Nanobody variants against dihydroneopterin aldolase

The target is dihydroneopterin aldolase from unclassified Betaproteobacteria.

Target sequence: MDSILVRDLRVEVLIGIHKRERHVAQVVSIDLDIGIPGEAVFASDRVADTIDYEQVALGIKALAASGHFKLVETFADRIARLLTDDFKAPWVRVSAAKIGILPNAKFVGVSIERGKR

Starting nanobody, numbered sequentially rather than by an antibody scheme: QGQLVESGGGLVQPGGSLRLSCADAGDISRILIMAWYRQAPGKERELVARILSNGRANYADFVKGRFTISRDNAKSTLYLQMNSLKPEDTAMYYCARKDFSDLGTGGFGYWGQGTRVTVSA

Backbone model:
């Protein structure tokens, strides 16, 4: 499926299960693959015929600011629901990662897929 | 947190026009998604149109170019311009918005009380 790509979208979010994590926002890196609904945009050149990735980014930032998440899995799932429910994406892959959590790893996170290709 | 108040409904002949307004006492410039819904007697509430904070809009299939949703962030007001009205458009019309906590939950958390539109055959 043709997709819009967003890579390394950095957002600040209160995330984690430890007491120290509840009060200090952490930067989470978000990667998105967003399925393009149909093929109309390739002929029309209209934003109305595709997913508005600028508004997606604003929505993710607003979601990150809305509260506290314990797990990156839950945050990623909520982003996926934003895309499928609010932006009507037919399919998405969402990755959310914390940087430097494990020695010798650049990041640790989750990648989830929702919708129908 | 603002309260949504609809106005502009009324009785109109087929083919006529109405402009619905939805005033929000709060600042809607930060509200990502707003919408108009309608509910005819005995039917379920259905989406008419929705609009993003940048003015981009989506419409239900039955609208077919007859209605235009718009928002004026400076006046904290959402509009629905309805043209070429049909008896089938008779319904209570509601405005709705999503707060940040409503994003990705499948629903709108804030609704107006509605304004009635009647299109007499």
């Amino acid at each position: 499926m043709d997709s819009i790509l967003v890579r390394d979208l950095r957002v600040e979010v209160l995330i984690g299960i430890h007491k120290r994590e509840r009060h200090v926002a952490q930067v989470v890196s978000i990667d998105l693959d967003i399925g393009i609904p149909g093929e109309a945009v390739f002929a029309s050149d209209r934003v109305a015929d595709t997913i508005d990735y600028e508004q997606v980014a604003l929505g993710i930032k607003a979601l990150a600011a809305s509260g506290h998440f314990k797990l990156v899995e839950t945050f990623a799932d909520r982003i996926a629901r934003l895309l499928t429910d609010d932006f009507k994406a037919p399919w998405v892959r969402v990755s959310a990662a914390k940087i430097g959590i494990l020695p010798n790893a650049k990041f640790v996170g989750v990648s989830i897929e929702r919708g129908k290709r | 947190q603002g309260q949504l108040v609809e106005s502009g409904g009324g009785l109109v002949q087929p083919g006529g026009s109405l402009r619905l307004s939805c005033a929000d006492a709060g600042d809607i410039s930060r509200i990502l998604i707003m919408a108009w819904y309608r509910q005819a007697p005995g039917k379920e509430r259905e989406l008419v149109a929705r609009i993003l904070s940048n003015g981009r809009a989506n419409y239900a299939d039955f609208v077919k170019g007859r209605f235009t949703i718009s928002r004026d962030n400076a006046k904290s007001t959402l509009y629905l311009q309805m043209n070429s009205l049909k008896p089938e458009d008779t319904a209570m019309y509601y405005c709705a918005r999503k707060d940040f906590s409503d994003l990705g939950t499948g629903g709108f958390g804030y609704w107006g009380q509605g304004t009635r539109v009647t299109v007499s055959a």

Every structure here is predicted, and every binding outcome is inferred from those structures rather than measured.

The first design takes the starting nanobody as its template and puts phenylalanine in place of Gly104 in CDR3, and the predicted binding verdict is unfavorable. The glycine backbone hydrogen-bonds to target Asp86, whereas the variant cannot be placed reliably on the target. A large ring may be hard to accommodate in this arrangement of the loop, and the template stays as it is.

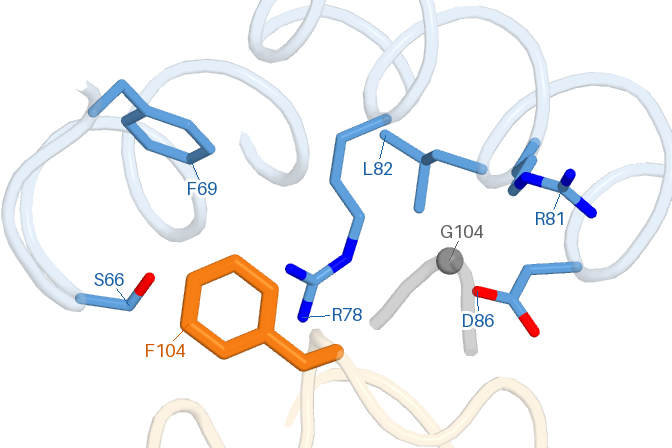
Phenylalanine (orange) in place of Gly104 (gray), overlaid on the template's pose, with target residues including Arg78, Leu82 and Asp86 in blue. Throughout, dashed lines are the polar contacts of just the one model drawn; some don't hold up in repeat predictions, and the text doesn't count them.

With glutamine in place of Ser101 in CDR3, the binder is predicted to be comparable to the template. Either residue hydrogen-bonds to target Arg78 through its backbone. Binder Gly104 and Thr105 gain backbone hydrogen bonds to target Arg81, but these bring no evident advantage, and the mutation is not kept.

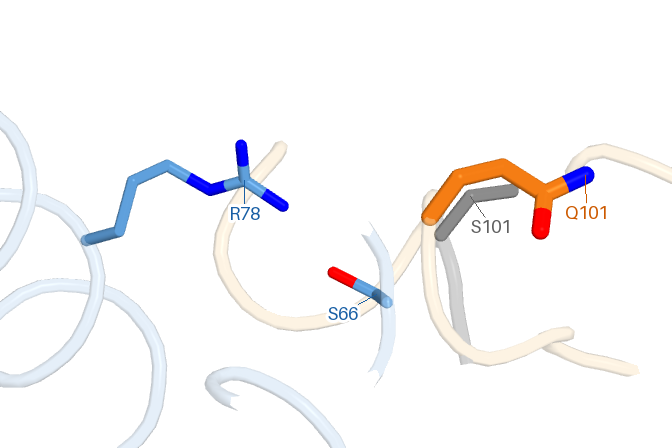
Glutamine in place of Ser101, with target Ser66 and Arg78.

The design with histidine in place of Lys98 in CDR3 is assessed next, and the computed verdict is detrimental. Lysine lies against target Asp86 and forms a salt bridge with it, while the variant has no dependable pose. Histidine is shorter and mostly uncharged at neutral pH, so it probably cannot maintain that pairing.

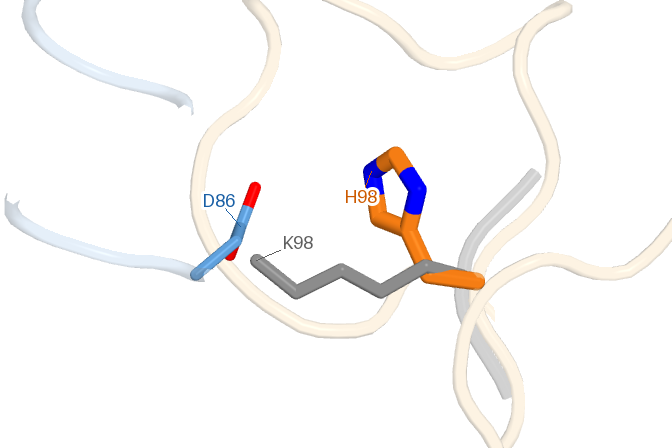
Histidine in place of Lys98, overlaid on the template's pose, with target Asp86.

For alanine in place of Ser101, the predicted verdict is favorable. The backbone hydrogen bond to target Arg78 persists, so the serine hydroxyl appears dispensable, although the contacts do not explain why removing it helps. This design becomes the template.

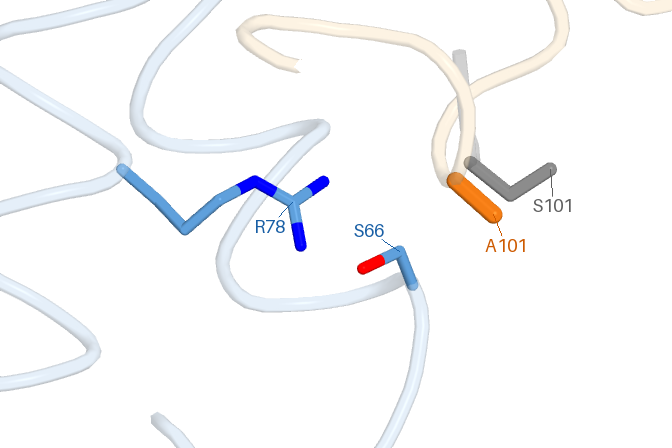
Alanine in place of Ser101, with target Ser66 and Arg78.

A binder with tyrosine in place of Phe100 in CDR3 is expected to bind about as well as the template. Phenylalanine rests on Ala62 and Ser66 of a target helix, and tyrosine keeps both contacts while also reaching Ala65. The shared aromatic ring seems to do the useful work, and Phe100 stays.

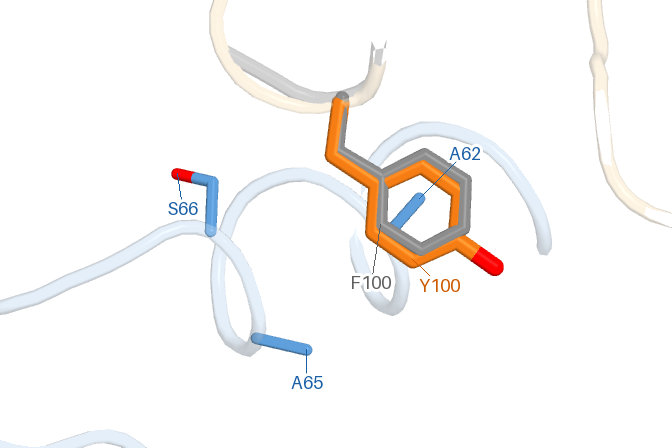
Tyrosine in place of Phe100, with target Ala62, Ala65 and Ser66.

When tyrosine is tried in place of Ala101, the modelled effect is detrimental. The backbone bond to target Arg78 survives and the ring meets target Ser66, but binder Arg56 loses its hydrogen bond to the backbone of target Val47. A local gain can evidently come with a loss in another loop, which may account for the result.

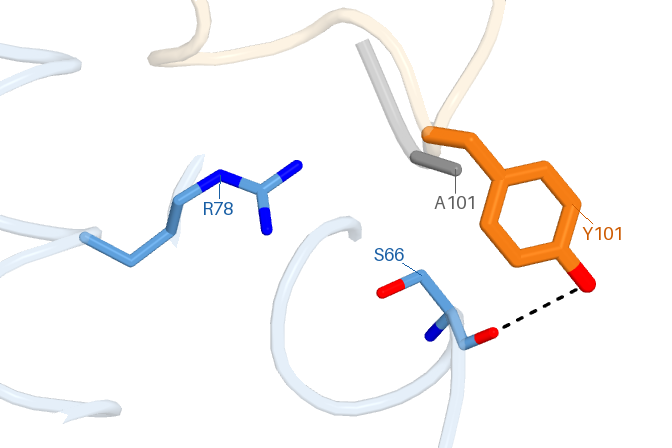
Tyrosine in place of Ala101, with target Ser66 and Arg78.

Turning to tyrosine in place of Arg56 in CDR2, the binding prediction is unfavorable. In the template, arginine hydrogen-bonds to the backbone of target Val47, Ala48 and Thr50, lies against Val47 and Asp52, and forms a salt bridge with Asp52. The variant's position on the target is uncertain. Tyrosine lacks the positive charge and multiple hydrogen-bond donors that appear to suit this target loop.

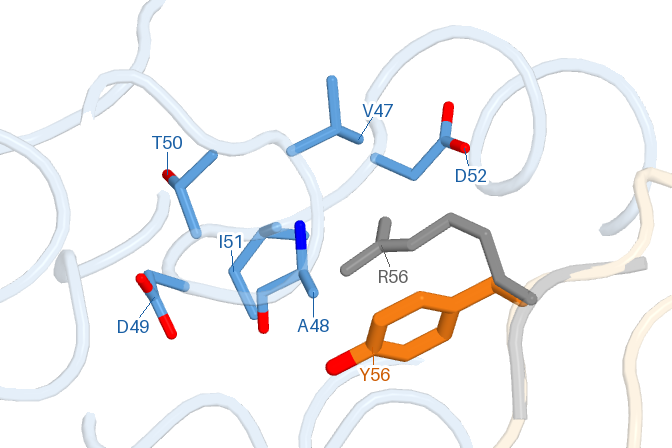
Tyrosine in place of Arg56, overlaid on the template's pose, with target Val47 through Asp52.

With serine in place of Thr105 in CDR3, predicted binding is comparable to the template's. Both residues only graze target Arg78, so the methyl group that distinguishes them probably contributes little at the interface. Threonine is retained.

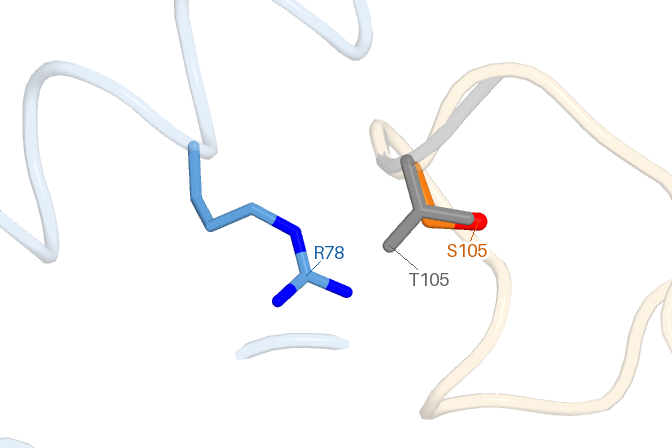
Serine in place of Thr105, with target Arg78.

The next design has glutamate in place of Ile33 in CDR1, and the computed verdict is strongly detrimental. Isoleucine sits against target Asp86, and no reliable complex emerges after the mutation. Glutamate would bring one carboxylate close to another, making charge repulsion a plausible addition to the loss of nonpolar packing.

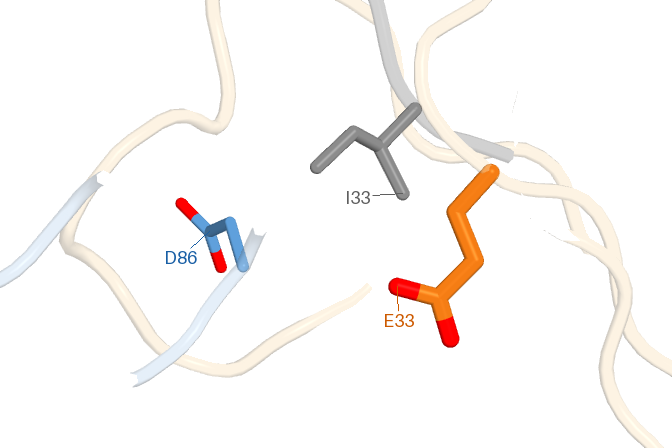
Glutamate in place of Ile33, with target Asp86.

For tyrosine in place of Arg50 in CDR2, the predicted verdict is strongly unfavorable. Arginine donates a hydrogen bond to the backbone of target Asp86, while the variant finds no convincing placement. A rigid phenol presumably cannot present a donor where the long, flexible arginine does.

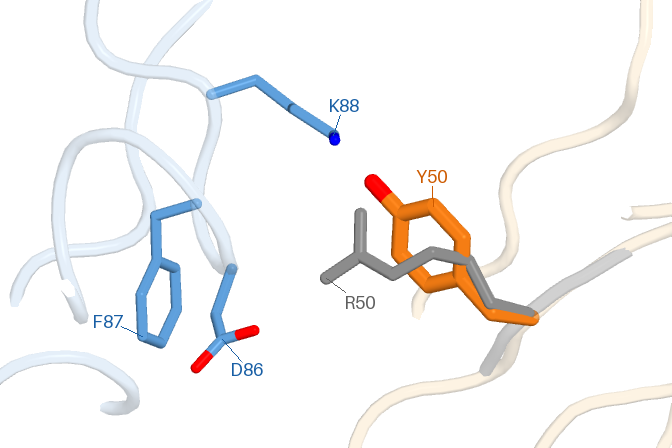
Tyrosine in place of Arg50, overlaid on the template's pose, with target Asp86, Phe87 and Lys88.

A binder with tyrosine in place of Lys98 is predicted to be far weaker than the template. The mutation removes the amine that pairs with target Asp86 and leaves the binding mode unresolved. Histidine and tyrosine both fall short here, which suggests that a ring is no substitute for a positive charge on a flexible chain.

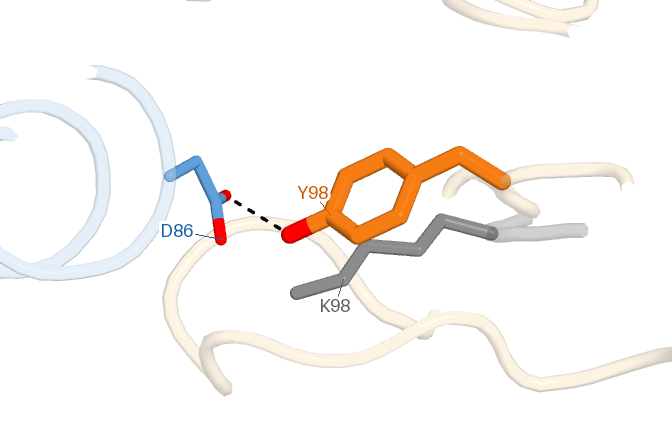
Tyrosine in place of Lys98, with target Asp86.

When aspartate is tried in place of Ala101, the modelled effect is inconsequential. It keeps the backbone bond to target Arg78 and adds a hydrogen bond to target His68. The cost of drawing a carboxylate out of water may offset the new bond, and alanine remains in the template.

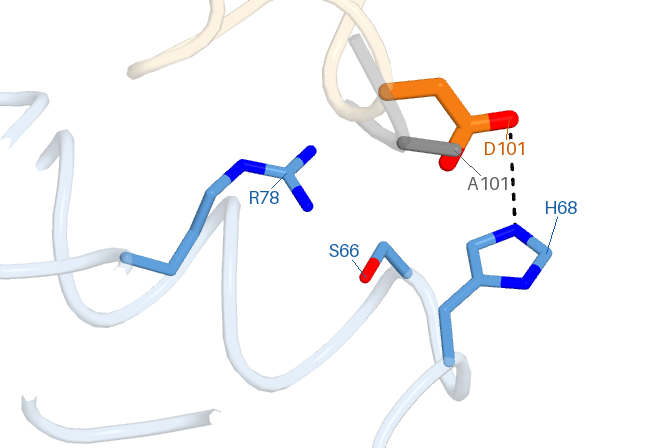
Aspartate in place of Ala101, with target Ser66, His68 and Arg78.

Looking at phenylalanine in place of Gly104, now on the template carrying Ala101, the predicted verdict is strongly favorable. The glycine's backbone bond to target Asp86 gives way to a ring lying against target Ser66 and Gly67, and the nanobody shifts on the target. Binder Leu32 gains contact with target Asp86, and binder Arg50 with target Lys88. Binder Asn54 gives up its hydrogen bond to target Asp52 and its contact with Gln55, and bonds instead to the backbone of target Val47, which binder Arg56 releases.

This design becomes the template. The same mutation is predicted to weaken binding alongside Ser101, so its benefit appears to depend on the residue at 101, for reasons the contacts leave open. A mutation's effect in one background need not carry over to another.

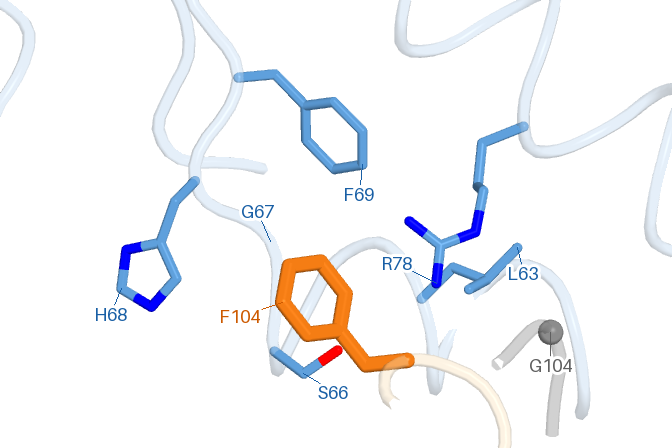
Phenylalanine in place of Gly104, with the previous binder overlaid on the new pose and target residues including Ser66, Gly67 and Arg78.

With serine in place of Arg50, the binder is expected to be far weaker than the template. Arginine now hydrogen-bonds to the backbone of target Asp85 and Asp86 and lies against target Lys88, despite their like charges. The serine variant has no trustworthy pose. Any relief from repulsion seems to be outweighed by the loss of reach to the target backbone.

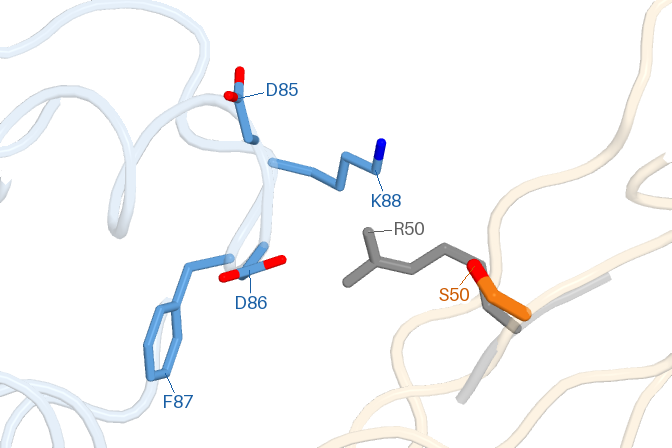
Serine in place of Arg50, with target Asp85, Asp86, Phe87 and Lys88.

The design with leucine in place of Arg56 receives a strongly detrimental computed verdict. In the shifted pose, arginine touches target Pro37 and Ala48 and hydrogen-bonds to the backbone of target Phe87 and Lys88. With leucine the complex is poorly defined. Its side chain offers nonpolar surface but no donors, so the lost hydrogen bonds are a likely cause.

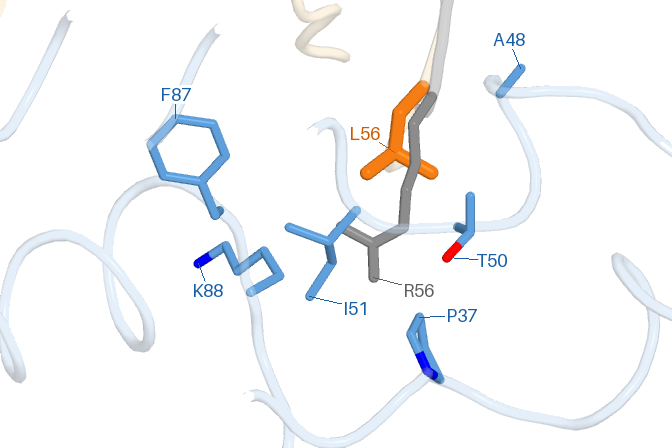
Leucine in place of Arg56, with target residues including Pro37, Ala48, Phe87 and Lys88.

For arginine in place of Phe100, the binding prediction is strongly unfavorable. The ring now covers Gln55, Leu58 and Gly59 of the target helix, and the variant cannot be positioned with confidence. A leucine beside a glycine offers a shallow, largely nonpolar surface, which probably suits an aromatic ring better than a charged side chain.

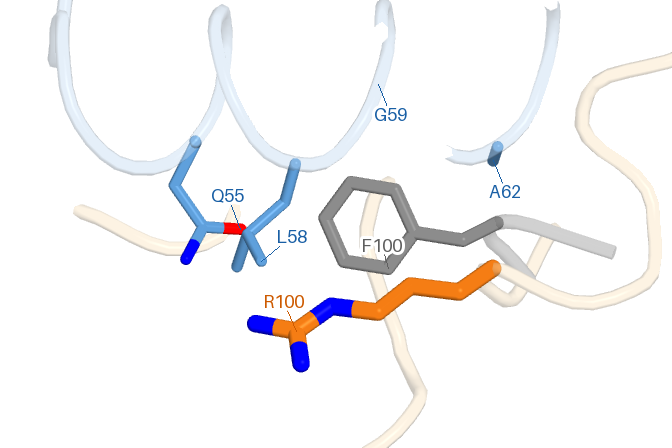
Arginine in place of Phe100, overlaid on the template's pose, with target Gln55, Leu58, Gly59 and Ala62.

A binder with aspartate in place of Phe104 is predicted to be weaker than the template. Ring packing against target Ser66 and Gly67 is exchanged for a hydrogen bond to Ser66 and a salt bridge with target Arg78. These polar interactions must compete with water, and they apparently do not repay the loss of the ring's broad contact.

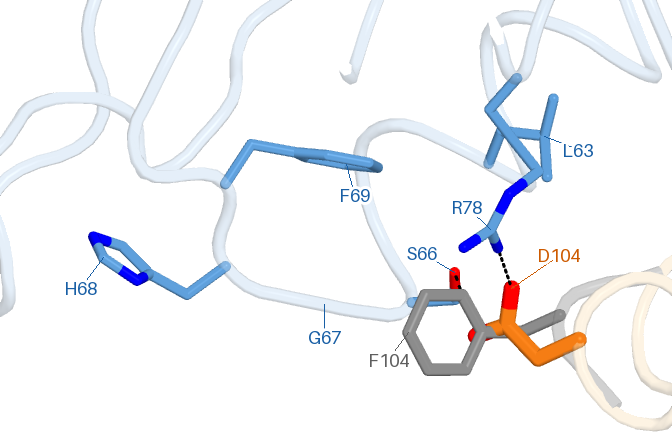
Aspartate in place of Phe104, with target residues including Ser66, Gly67 and Arg78.

When isoleucine is tried in place of Leu32 in CDR1, the modelled effect is strongly detrimental. Leucine fits against target Asp86 and Phe87, whereas its isomer yields no credible pose. The two have the same size and similar hydrophobicity, which points to shape: isoleucine branches closer to the backbone and may disturb the fit or the loop itself.

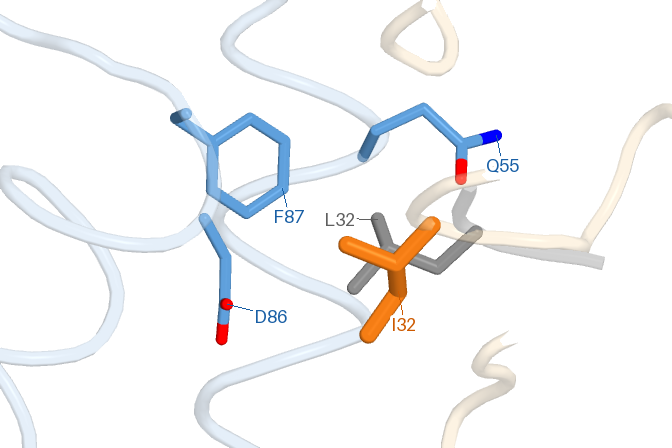
Isoleucine in place of Leu32, with target Gln55, Asp86 and Phe87.

Considering serine in place of Ile33, the predicted verdict is strongly unfavorable. Isoleucine still lies against target Asp86 in the template, and the variant's placement is unreliable. Since neutral serine fares poorly as glutamate does, repulsion alone cannot explain this position, and a need for nonpolar bulk fits both results.

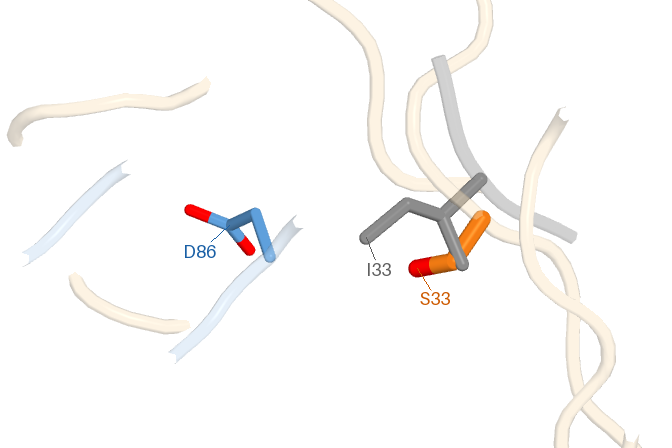
Serine in place of Ile33, with target Asp86.

The best design overall carries alanine in place of Ser101 and phenylalanine in place of Gly104. It is predicted to bind far better than the starting nanobody, and its interface is modelled with moderate confidence.

Final sequence: QGQLVESGGGLVQPGGSLRLSCADAGDISRILIMAWYRQAPGKERELVARILSNGRANYADFVKGRFTISRDNAKSTLYLQMNSLKPEDTAMYYCARKDFADLFTGGFGYWGQGTRVTVSA

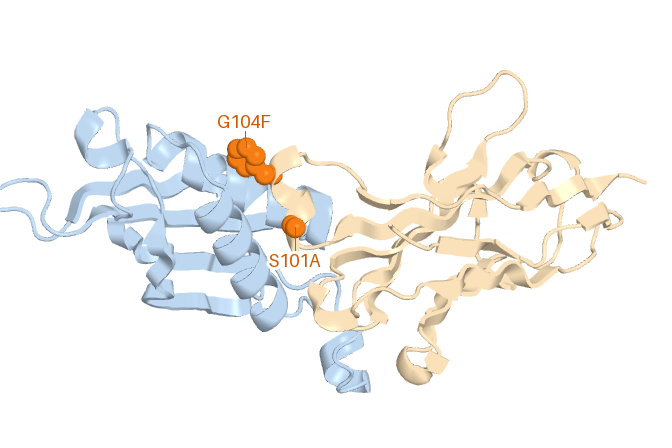
The whole final complex, with the target in pale blue, the binder in pale orange, and the mutated side chains Ala101 and Phe104 as orange spheres.

Against this target, the predictions favor a binder that surrounds target Asp86 and its neighbors with both nonpolar and basic side chains. Binder Leu32 and Ile33 supply closely fitted aliphatic surface, Lys98 supplies a salt bridge, and Arg50 and Arg56 reach the target backbone with hydrogen-bond donors. Along the target helix and the turn after it, the predictions favor aromatic rings, with binder Phe100 over target Gln55, Leu58 and Gly59, and binder Phe104 over target Ser66 and Gly67. The ring at 104 is favored with alanine at 101 and disfavored with serine there.

The predictions argue against replacing the three basic residues with neutral ones, making position 33 polar, changing the branching at 32, or putting arginine at 100 or aspartate at 104. In the earlier pose they also disfavor tyrosine at 101, while tolerating aspartate there, tyrosine at 100 and serine at 105, none of which is tested in the final pose. Overall, they favor preserving fitted packing and the existing basic anchors over adding further polar contacts.